Designing a minibinder for SigL

The target is the SigL protein from Prevotellaceae.

Target sequence: MTIEEYKEEVERNRPRMLAIAQGYLKDGDEAEDVVQDVLLKLWQLLDSLRLPMGPLASVLVKNRCIDLIRRRQPMVEMSENLAEGEPTRDERYARVMRIIDTLPTLQQTIMRLRHVEGMEMSEIAALTGSSEVAVRKALSRARQAVRERFRLSEWAKTN

Starting binder: SRRRRRRQFSNDLLDAYYEWGRRVGPVFREAERNGPADARARIAALDEELDRRIAALERKYAQ

The two are predicted to dock like this:
């Protein structure tokens, strides 16, 4: 996607992206921040993206909003996590997401679509304008990168 | 429903990575006592276990 195509797609899609974010978040400044963050990620993916940008942009806005809500909420399932010292499901989610956040943008995007949204390879390929083979290769690299970064994080705690 | 199944898949995958990560920490903490060759072997085993669990989850939720 060219820079001029990206600018046109931003103008076309920003109102819907903002409407989606406002539907999840009560703070208007947060909704604007989410839209800006997603647009920055799409900018970083220009060489990989194909038109139209709207479907991917909408999924990423929703994913980011749910991520923010989930990381910010107090533990809501107290009966599940009453064992002393055991993390809640939301604390487990947050730990894994902090690692995913450190990945290069394409790898992070693929991980979010596959492992957080639960999308099948064909859906991810359609959203990204890629082949299923290319998506499988990117996912394999992303999974390897997650393991490496997890190991580095655990090693740093001991050294 | 499809939405519920996707959420279950996502939760199971994220739990698999989290549980794997928890087992990696002790390997590094014990590495000085057990030596680097043992640490590499234990990490390789944990990685293989995670790969098997991911593959099983993908088969389970592909249906």
């Amino acid at each position: 996607m060219t820079i001029e195509e990206y600018k046109e797609e931003v103008e076309r899609n920003r109102p819907r992206m903002l409407a989606i974010a406002q539907g999840y978040l009560k703070d208007g400044d947060e909704a604007e921040d989410v839209v800006q963050d997603v647009l920055l990620k799409l900018w970083q993916l220009l060489d990989s993206l194909r038109l139209p940008m709207g479907p991917l942009a909408s999924v990423l806005v929703k994913n980011r909003c749910i991520d923010l809500i989930r990381r910010r909420q107090p533990m809501v399932e107290m009966s599940e996590n009453l064992a002393e010292g055991e993390p809640t499901r939301d604390e487990r989610y947050a730990r894994v997401m902090r690692i995913i956040d450190t990945l290069p943008t394409l790898q992070q995007t693929i991980m979010r679509l596959r492992h957080v949204e639960g999308m099948e390879m064909s859906e991810i390929a359609a959203l990204t304008g890629s082949s299923e083979v290319a998506v499988r290769k990117a996912l394999s690299r992303a999974r390897q990168a997650v393991r490496e970064r997890f190991r580095l994080s655990e090693w740093a705690k001991t050294n | 429903s499809r939405r519920r199944r996707r959420r279950q898949f996502s939760n199971d995958l994220l739990d698999a990575y989290y549980e794997w990560g928890r087992r990696v920490g002790p390997v590094f903490r014990e590495a000085e006592r057990n030596g680097p060759a043992d640490a590499r072997a234990r990490i390789a085993a944990l990685d293989e276990e995670l790969d098997r669990r991911i593959a099983a989850l993908e088969r389970k939720y592909a249906q």

All structures and binding outcomes here are predicted by computation, and none has been measured.

Trial 1. In the starting binder, the first parent, R6 touches target G118 and forms a salt bridge with E123. Binder N11, L13 and E19 meet target R89, H115 and R92, respectively. Would R6Y+N11E+L13I+E19D outcompete the parent?

Result: No, it is predicted to lose by a wide margin. I13 and D19 keep their partners, but Y6 gives up the salt bridge, E11 leaves target R89, and binder Y17 loses target H115. Any of these losses could contribute.

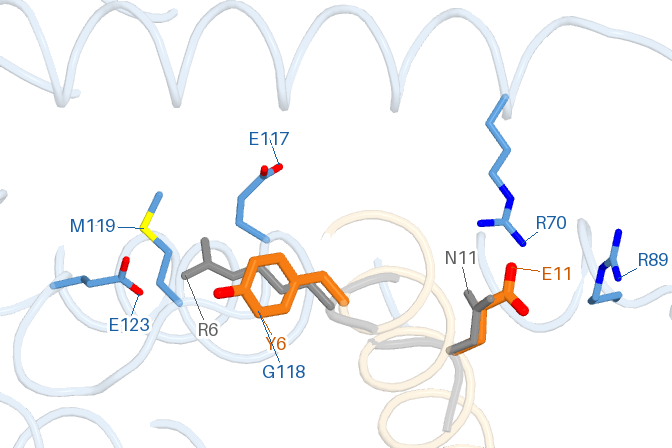
R6Y and N11E near target R89, G118 and E123, with old side chains gray, new ones orange and target residues blue. Each close-up shows one of several predicted models, with close polar atoms joined by dashes; the text goes by what most predictions agree on, which may be fewer bonds.

Trial 2. Binder R6 pairs with target E123, and L13 touches target H115. Y18 lies against target P87, R92 and R95, and F28 against target R151, E154 and W155. Does the binder attach better after R6Q+L13I+Y18H+F28L?

Result: No, predicted attachment is far weaker. Q6 cannot form the salt bridge, H18 loses target R95, and L28 loses target R151. Removing a charge pair while shrinking two aromatic residues probably weakens both ends of the interface.

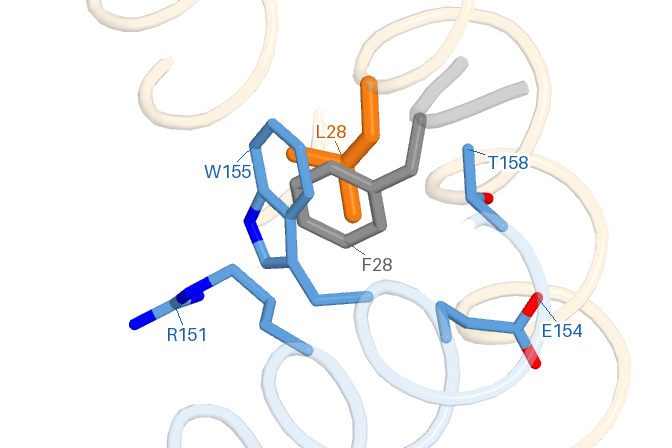
F28L beside target R151, E154, W155 and T158.

Trial 3. Binder F9 touches target R114 and G118, W20 meets target R147, F150 and R151, F28 covers target R151, E154 and W155, and E58 pairs with target R114 and R143. If only improved binders merit the budget, does F9Y+W20Y+F28D+E58D qualify?

Result: It qualifies; predicted binding rises, and this becomes the parent. Y9 gains a hydrogen bond to target R114, and Y20 to target R151. D58 keeps the salt bridges, while D28 only grazes the target. The new hydrogen bonds may outweigh the lost ring, though no mutation can be credited alone.

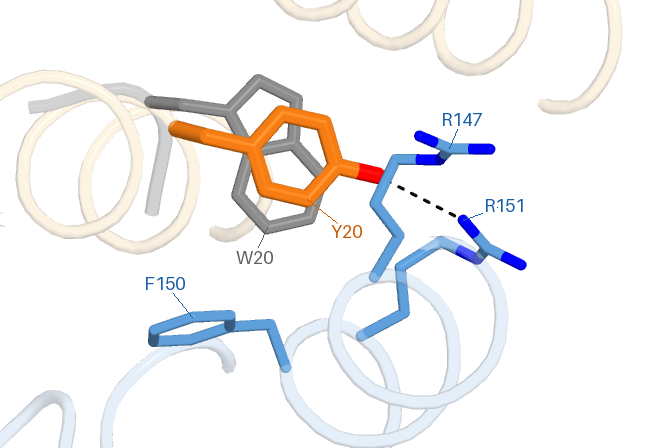
W20Y among target R147, F150 and R151.

Trial 4. Binder Y9 hydrogen-bonds to target R114, Y18 touches target P87, R92, R95 and W155, R22 also meets W155, and P26 meets target N159. What would you expect from Y9F+Y18W+R22Y+P26K?

Result: Expect roughly unchanged binding, so the parent stays. W18 additionally reaches target V96, but F9 lacks the hydrogen bond, Y22 makes only glancing contact and K26 has no lasting partner. Small gains and losses may cancel.

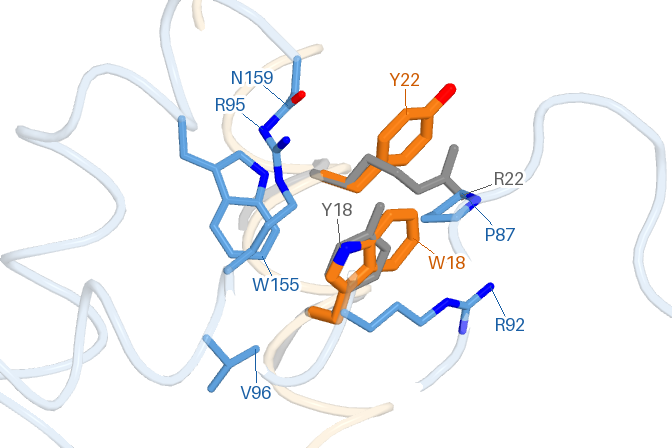
Y18W and R22Y near target P87, R92, R95, V96 and W155.

Trial 5. Binder Y17 sits against target V96, H115, V146 and F150, while G21 skims target F150, W155 and A156. R29 hydrogen-bonds to the backbone of target N159, and D47 pairs with target R151. Is binding tighter, looser or the same with Y17W+G21Y+R29W+D47Q?

Result: Much looser, by prediction, and the binder cannot be placed reliably. Extra bulk at positions 17 and 21 may keep the first helix from seating, but there are no dependable contacts to confirm this.

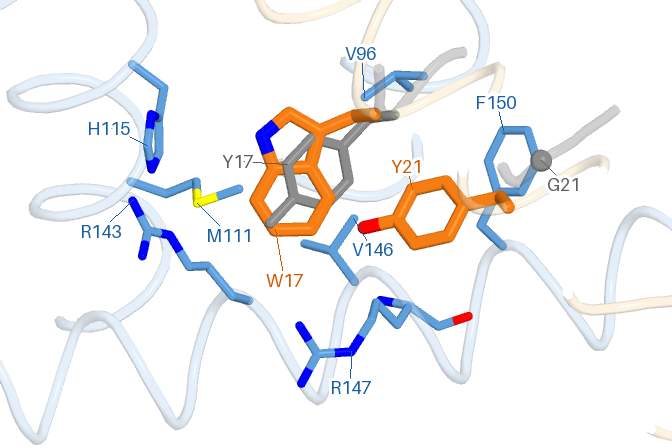
Y17W and G21Y with target V96, H115, V146 and F150.

Trial 6. Binder R2 and R6 pair with target E123, L13 touches target H115, and Y20 engages target R147, F150 and R151. Would R2K+R6E+L13E+Y20A outcompete the parent?

Result: No, it is expected to lose badly, with no trustworthy bound arrangement. Plausibly E6 repels target E123, E13 puts charge where a nonpolar side chain fits, and A20 leaves a gap.

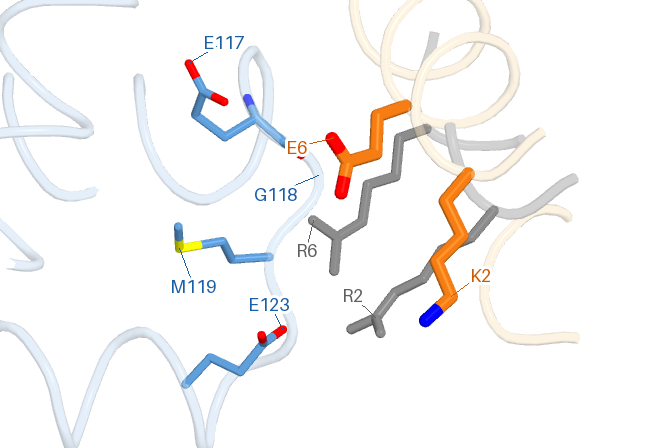
R6E and R2K with target E117, G118 and E123.

Trial 7. Binder N11, R22 and Q63 touch target R89, W155 and E120, respectively, and Y20 hydrogen-bonds to target R151. Does the binder attach better after N11T+Y20W+R22P+Q63Y?

Result: No, it is modelled to attach far less well, and its placement is uncertain. The starting binder accommodates W20, so a likelier culprit is P22, since proline interrupts the backbone hydrogen bonding of a helix.

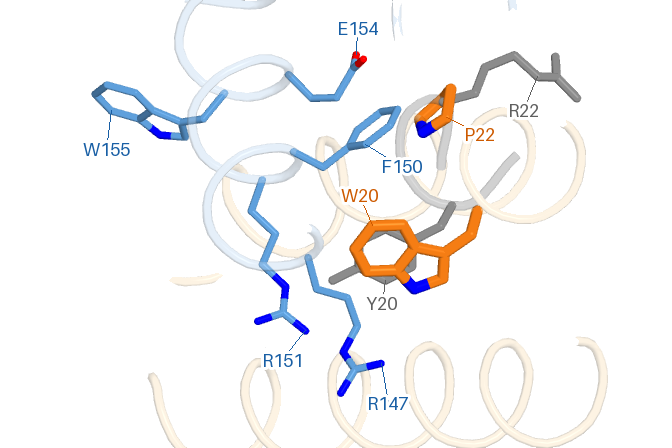
Y20W and R22P with target R147, F150, R151 and W155.

Trial 8. Binder R22, in the first helix, rests against target W155. Does R22A earn a place in a budget reserved for improvements?

Result: It does not; predicted binding is flat, and the parent stays. A22 still touches target W155, suggesting that arginine's length and charge are dispensable here. Alanine suits a helix, which fits the idea that proline's problem is the backbone.

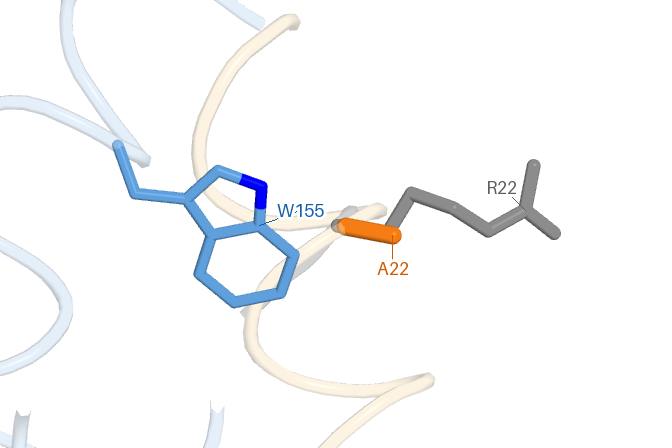
R22A beside target W155.

Trial 9. Binder S10 hydrogen-bonds to the backbone of target H115 and V116, and N11 touches target R89. In the second helix, D47 pairs with target R151, and D58 with target R114 and R143. What would you expect from S10E+N11D+D47N+D58R?

Result: Expect much weaker binding, with no convincing complex. Glutamate is probably too long for serine's place and cannot donate hydrogen bonds as its hydroxyl does. N47 also removes a complementary charge, and R58 would face the target's arginines.

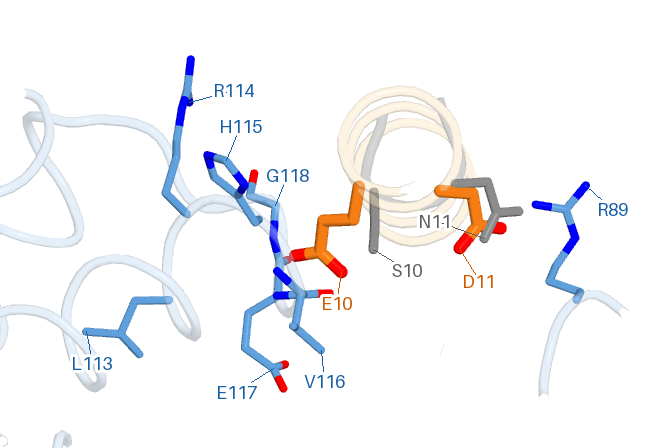
S10E and N11D, laid onto the parent's pose, near target R89, H115 and V116.

Trial 10. Binder R6 and D51 form salt bridges with target E123 and R147, respectively, while N11 touches target R89 and R22 touches target W155. What is the verdict on R6Q+N11Y+R22M+D51A: tighter, looser or the same?

Result: Looser, as computed. Y11 stays against target R89, but Q6 only brushes the target, and M22 and A51 make no sustained contact. Since position 22 tolerates losing arginine, the missing salt bridges are the likelier cause.

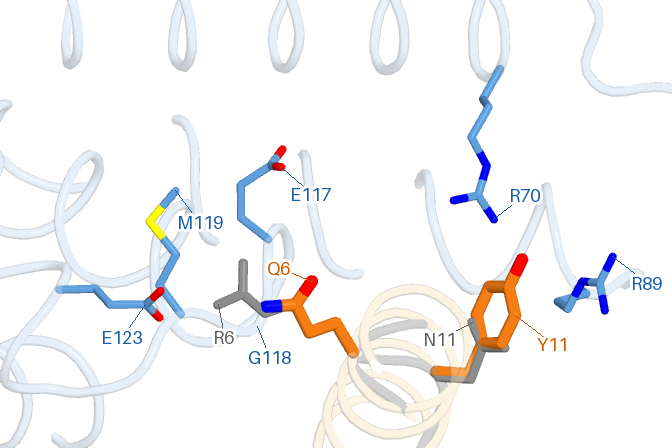
R6Q and N11Y near target R89, E117, G118 and E123.

Trial 11. Binder D28 has only a marginal contact with target R151. Would the D28F variant outcompete the parent?

Result: Yes, it is predicted to win, and it becomes the parent. The restored ring lies across target R151, E154 and W155, and binder V24 regains target E154, although Y18 and R22 leave W155 and Y17 leaves target F150. This patch appears to favor a broad nonpolar face over a short acid, so trial 3 probably succeeds despite F28D.

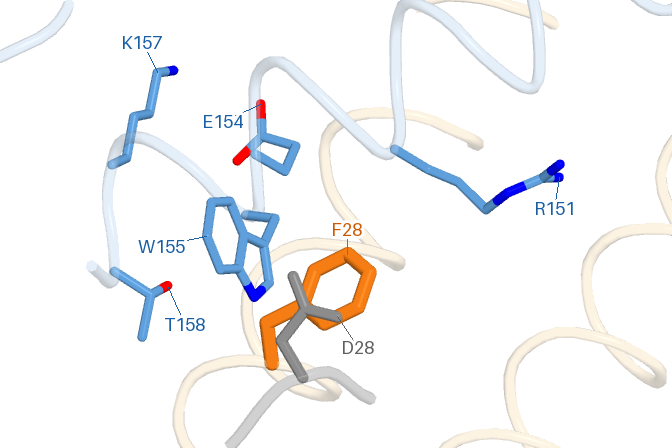
D28F beside target R151, E154 and W155.

Trial 12. Binder Y20 rests on target R147 and F150 and hydrogen-bonds to target R151. Does the binder attach better after Y20H?

Result: No, predicted attachment is far weaker. H20 retains only target R147, and binder F28 loses target E154. This lone mutation shows that position 20 matters, probably because histidine is too small to cover target F150 and reach R151.

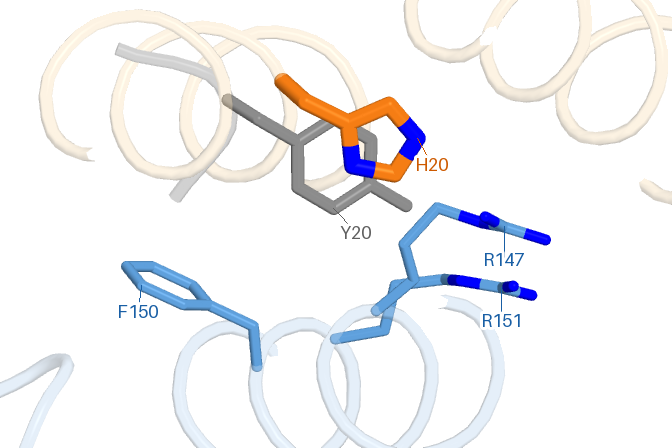
Y20H among target R147, F150 and R151.

Trial 13. Binder Y9 hydrogen-bonds to target R114, L14 nestles against target Y93 and V96, and V24 and F28 cover target R151 and E154, with F28 also reaching W155. With funds only for stronger binders, does Y9E+L14E+V24A+F28N qualify?

Result: It does not; predicted binding falls. E9 and E14 gain salt bridges with target R114 and R89, respectively, but A24 and N28 keep only target R151. The binder shifts, losing S10's hydrogen bonds and R6's pairing with target E123. New charge pairs apparently cannot make up for the poorer fit.

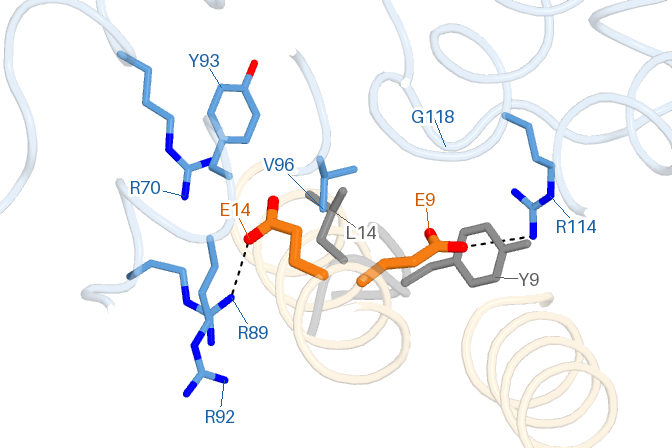
L14E and Y9E near target R89, Y93, V96 and R114.

Trial 14. Binder Y18 lies against target P87, R92 and R95. What would you expect from Y18F?

Result: Expect about the same binding, leaving the parent in place. F18 keeps the same partners, while binder R22 comes near the like-charged target R92. The ring, rather than its hydroxyl, seems to do the work at position 18.

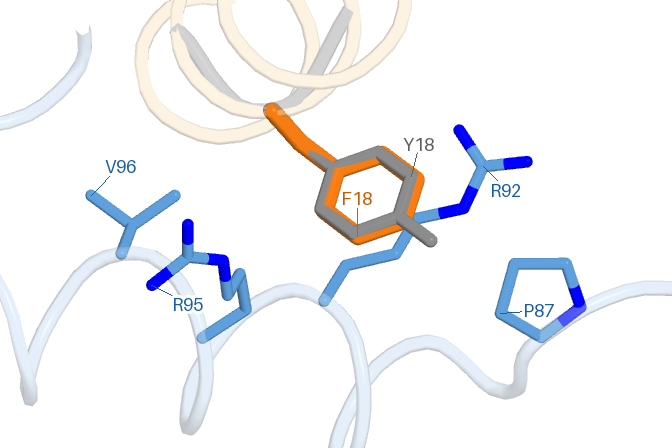
Y18F beside target P87, R92 and R95.

Trial 15. Binder Y9 touches target G118 and hydrogen-bonds to R114, and D58 pairs with target R114 and R143. P26 and D38 have no regular target partner. Is binding tighter, looser or the same with Y9F+P26R+D38E+D58E?

Result: Tighter, by prediction, and this becomes the parent. F9 keeps its packing without the hydrogen bond, E58 keeps the salt bridges, R26 and E38 stay off the target, and binder I43 loses target R151. These contacts do not explain the gain. Removing proline may steady the first helix, although trial 4 also removes it without a net benefit.

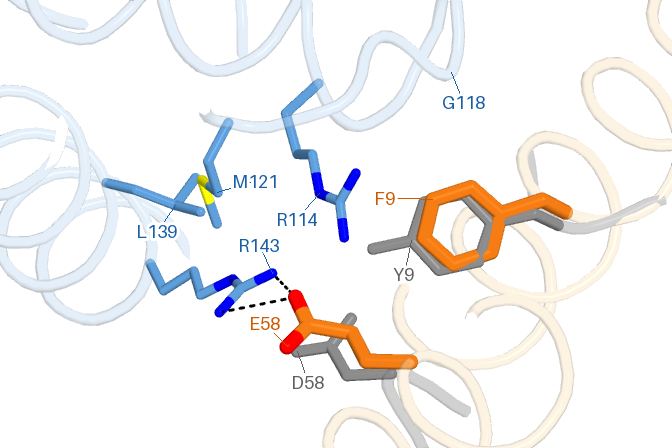
Y9F and D58E near target R114, G118 and R143.

Trial 16. Binder Y20 hydrogen-bonds to target R151, and F28 now spans target R151, E154, W155 and T158. R26 and E38 lack stable target contacts. Would Y20W+R26P+F28L+E38D outcompete the parent?

Result: No, it is expected to lose. W20 still lies against target R147, F150 and R151 but lacks the hydrogen bond, and L28 falls short of target T158. Binder E19 gains a salt bridge with target R92, while V24 loses target E154. The lost contacts and the returning proline may all contribute.

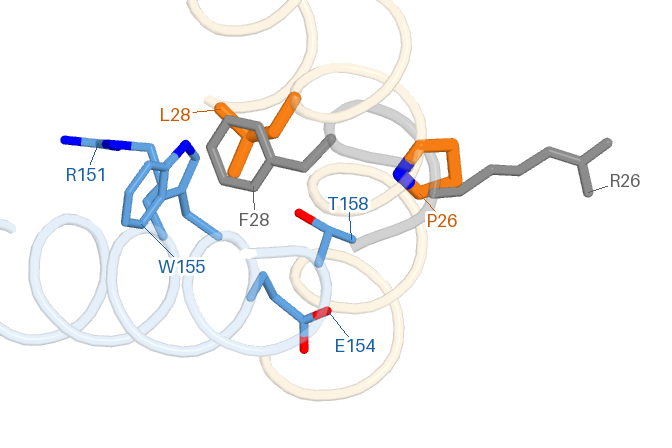
F28L and R26P with target R151, E154, W155 and T158.

Trial 17. Binder F9 touches target R114 and G118, L14 meets target Y93 and V96, Y20 engages target R147, F150 and R151, and G21 skims target F150 and E154. Does the binder attach better after F9N+L14I+Y20T+G21P?

Result: No, it is computed to attach far less well, and no reliable binding mode emerges. Two aromatic rings disappear and a proline enters the middle of the first helix, which plausibly harms both packing and shape.

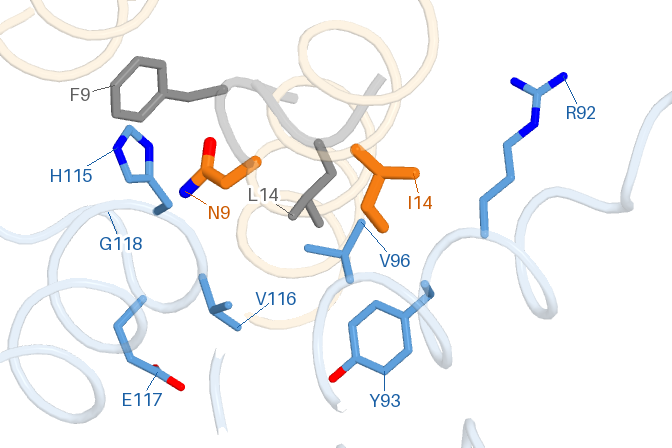
L14I and F9N with target Y93, V96 and G118.

Trial 18. Binder Y18 touches target P87, R92 and R95, and Y20 engages target R147, F150 and R151. L50 also meets R147, and E58 pairs with target R114 and R143. Does Y18F+Y20H+L50F+E58H qualify for a budget limited to improvements?

Result: It does not; predicted binding drops steeply, and the binder's position is unresolved. On earlier parents, Y18F alone is neutral and Y20H alone is very costly, so H20 may be explanation enough. The effects of F50 and H58 cannot be separated.

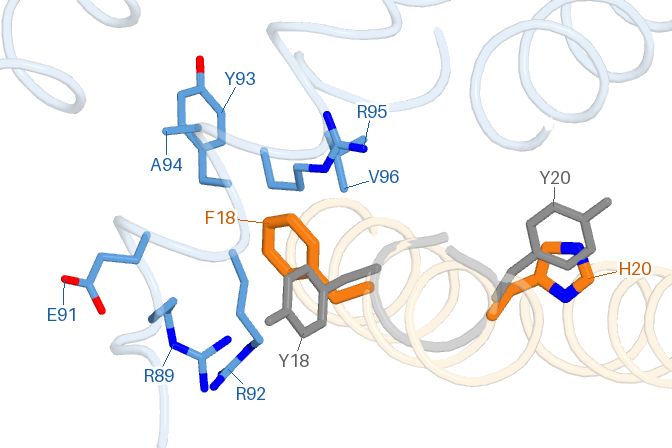
Y18F and Y20H, laid onto the parent's pose, with target R92, R95 and V96.

The best design overall comes from trial 15: SRRRRRRQFSNDLLDAYYEYGRRVGRVFREAERNGPAEARARIAALDEELDRRIAALERKYAQ

It is predicted to bind far better than the start, with a confidently modelled interface. Positions 9, 28 and 58 have returned to their original residues, leaving W20Y+P26R+D38E as the net change. Of these, only Y20 is in steady contact with the target.

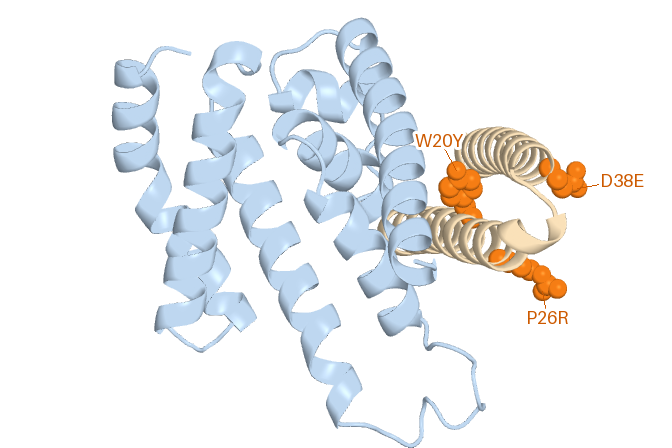
The final complex, with the target pale blue, the binder pale orange and side chains that differ from the start as orange spheres.

Against SigL, the predictions favor a helix that presents aromatic and nonpolar side chains along one face. The clearest evidence is for tyrosine at binder position 20, lying on target R147 and F150 and hydrogen-bonding to R151, and phenylalanine at 28, covering target R151, E154, W155 and T158. Either phenylalanine or tyrosine serves at 18, and apparently at 9, while 22 accepts alanine.

Support for other positions comes only from combined mutations. It favors keeping binder L13, L14 and Y17 against the target surface around Y93, V96 and H115, and the small S10 against the backbone of target H115 and V116. It also favors complementary charges: binder R6 for target E123, and acids at 47, 51 and 58 for target R151, R147 and the R114 and R143 pair, respectively.

The predictions disfavor histidine at 20 and aspartate at 28. Less directly, they argue against proline at 21 or 22, added bulk at 10, 17 or 21, removing or reversing the paired charges, and trading nonpolar packing for new salt bridges.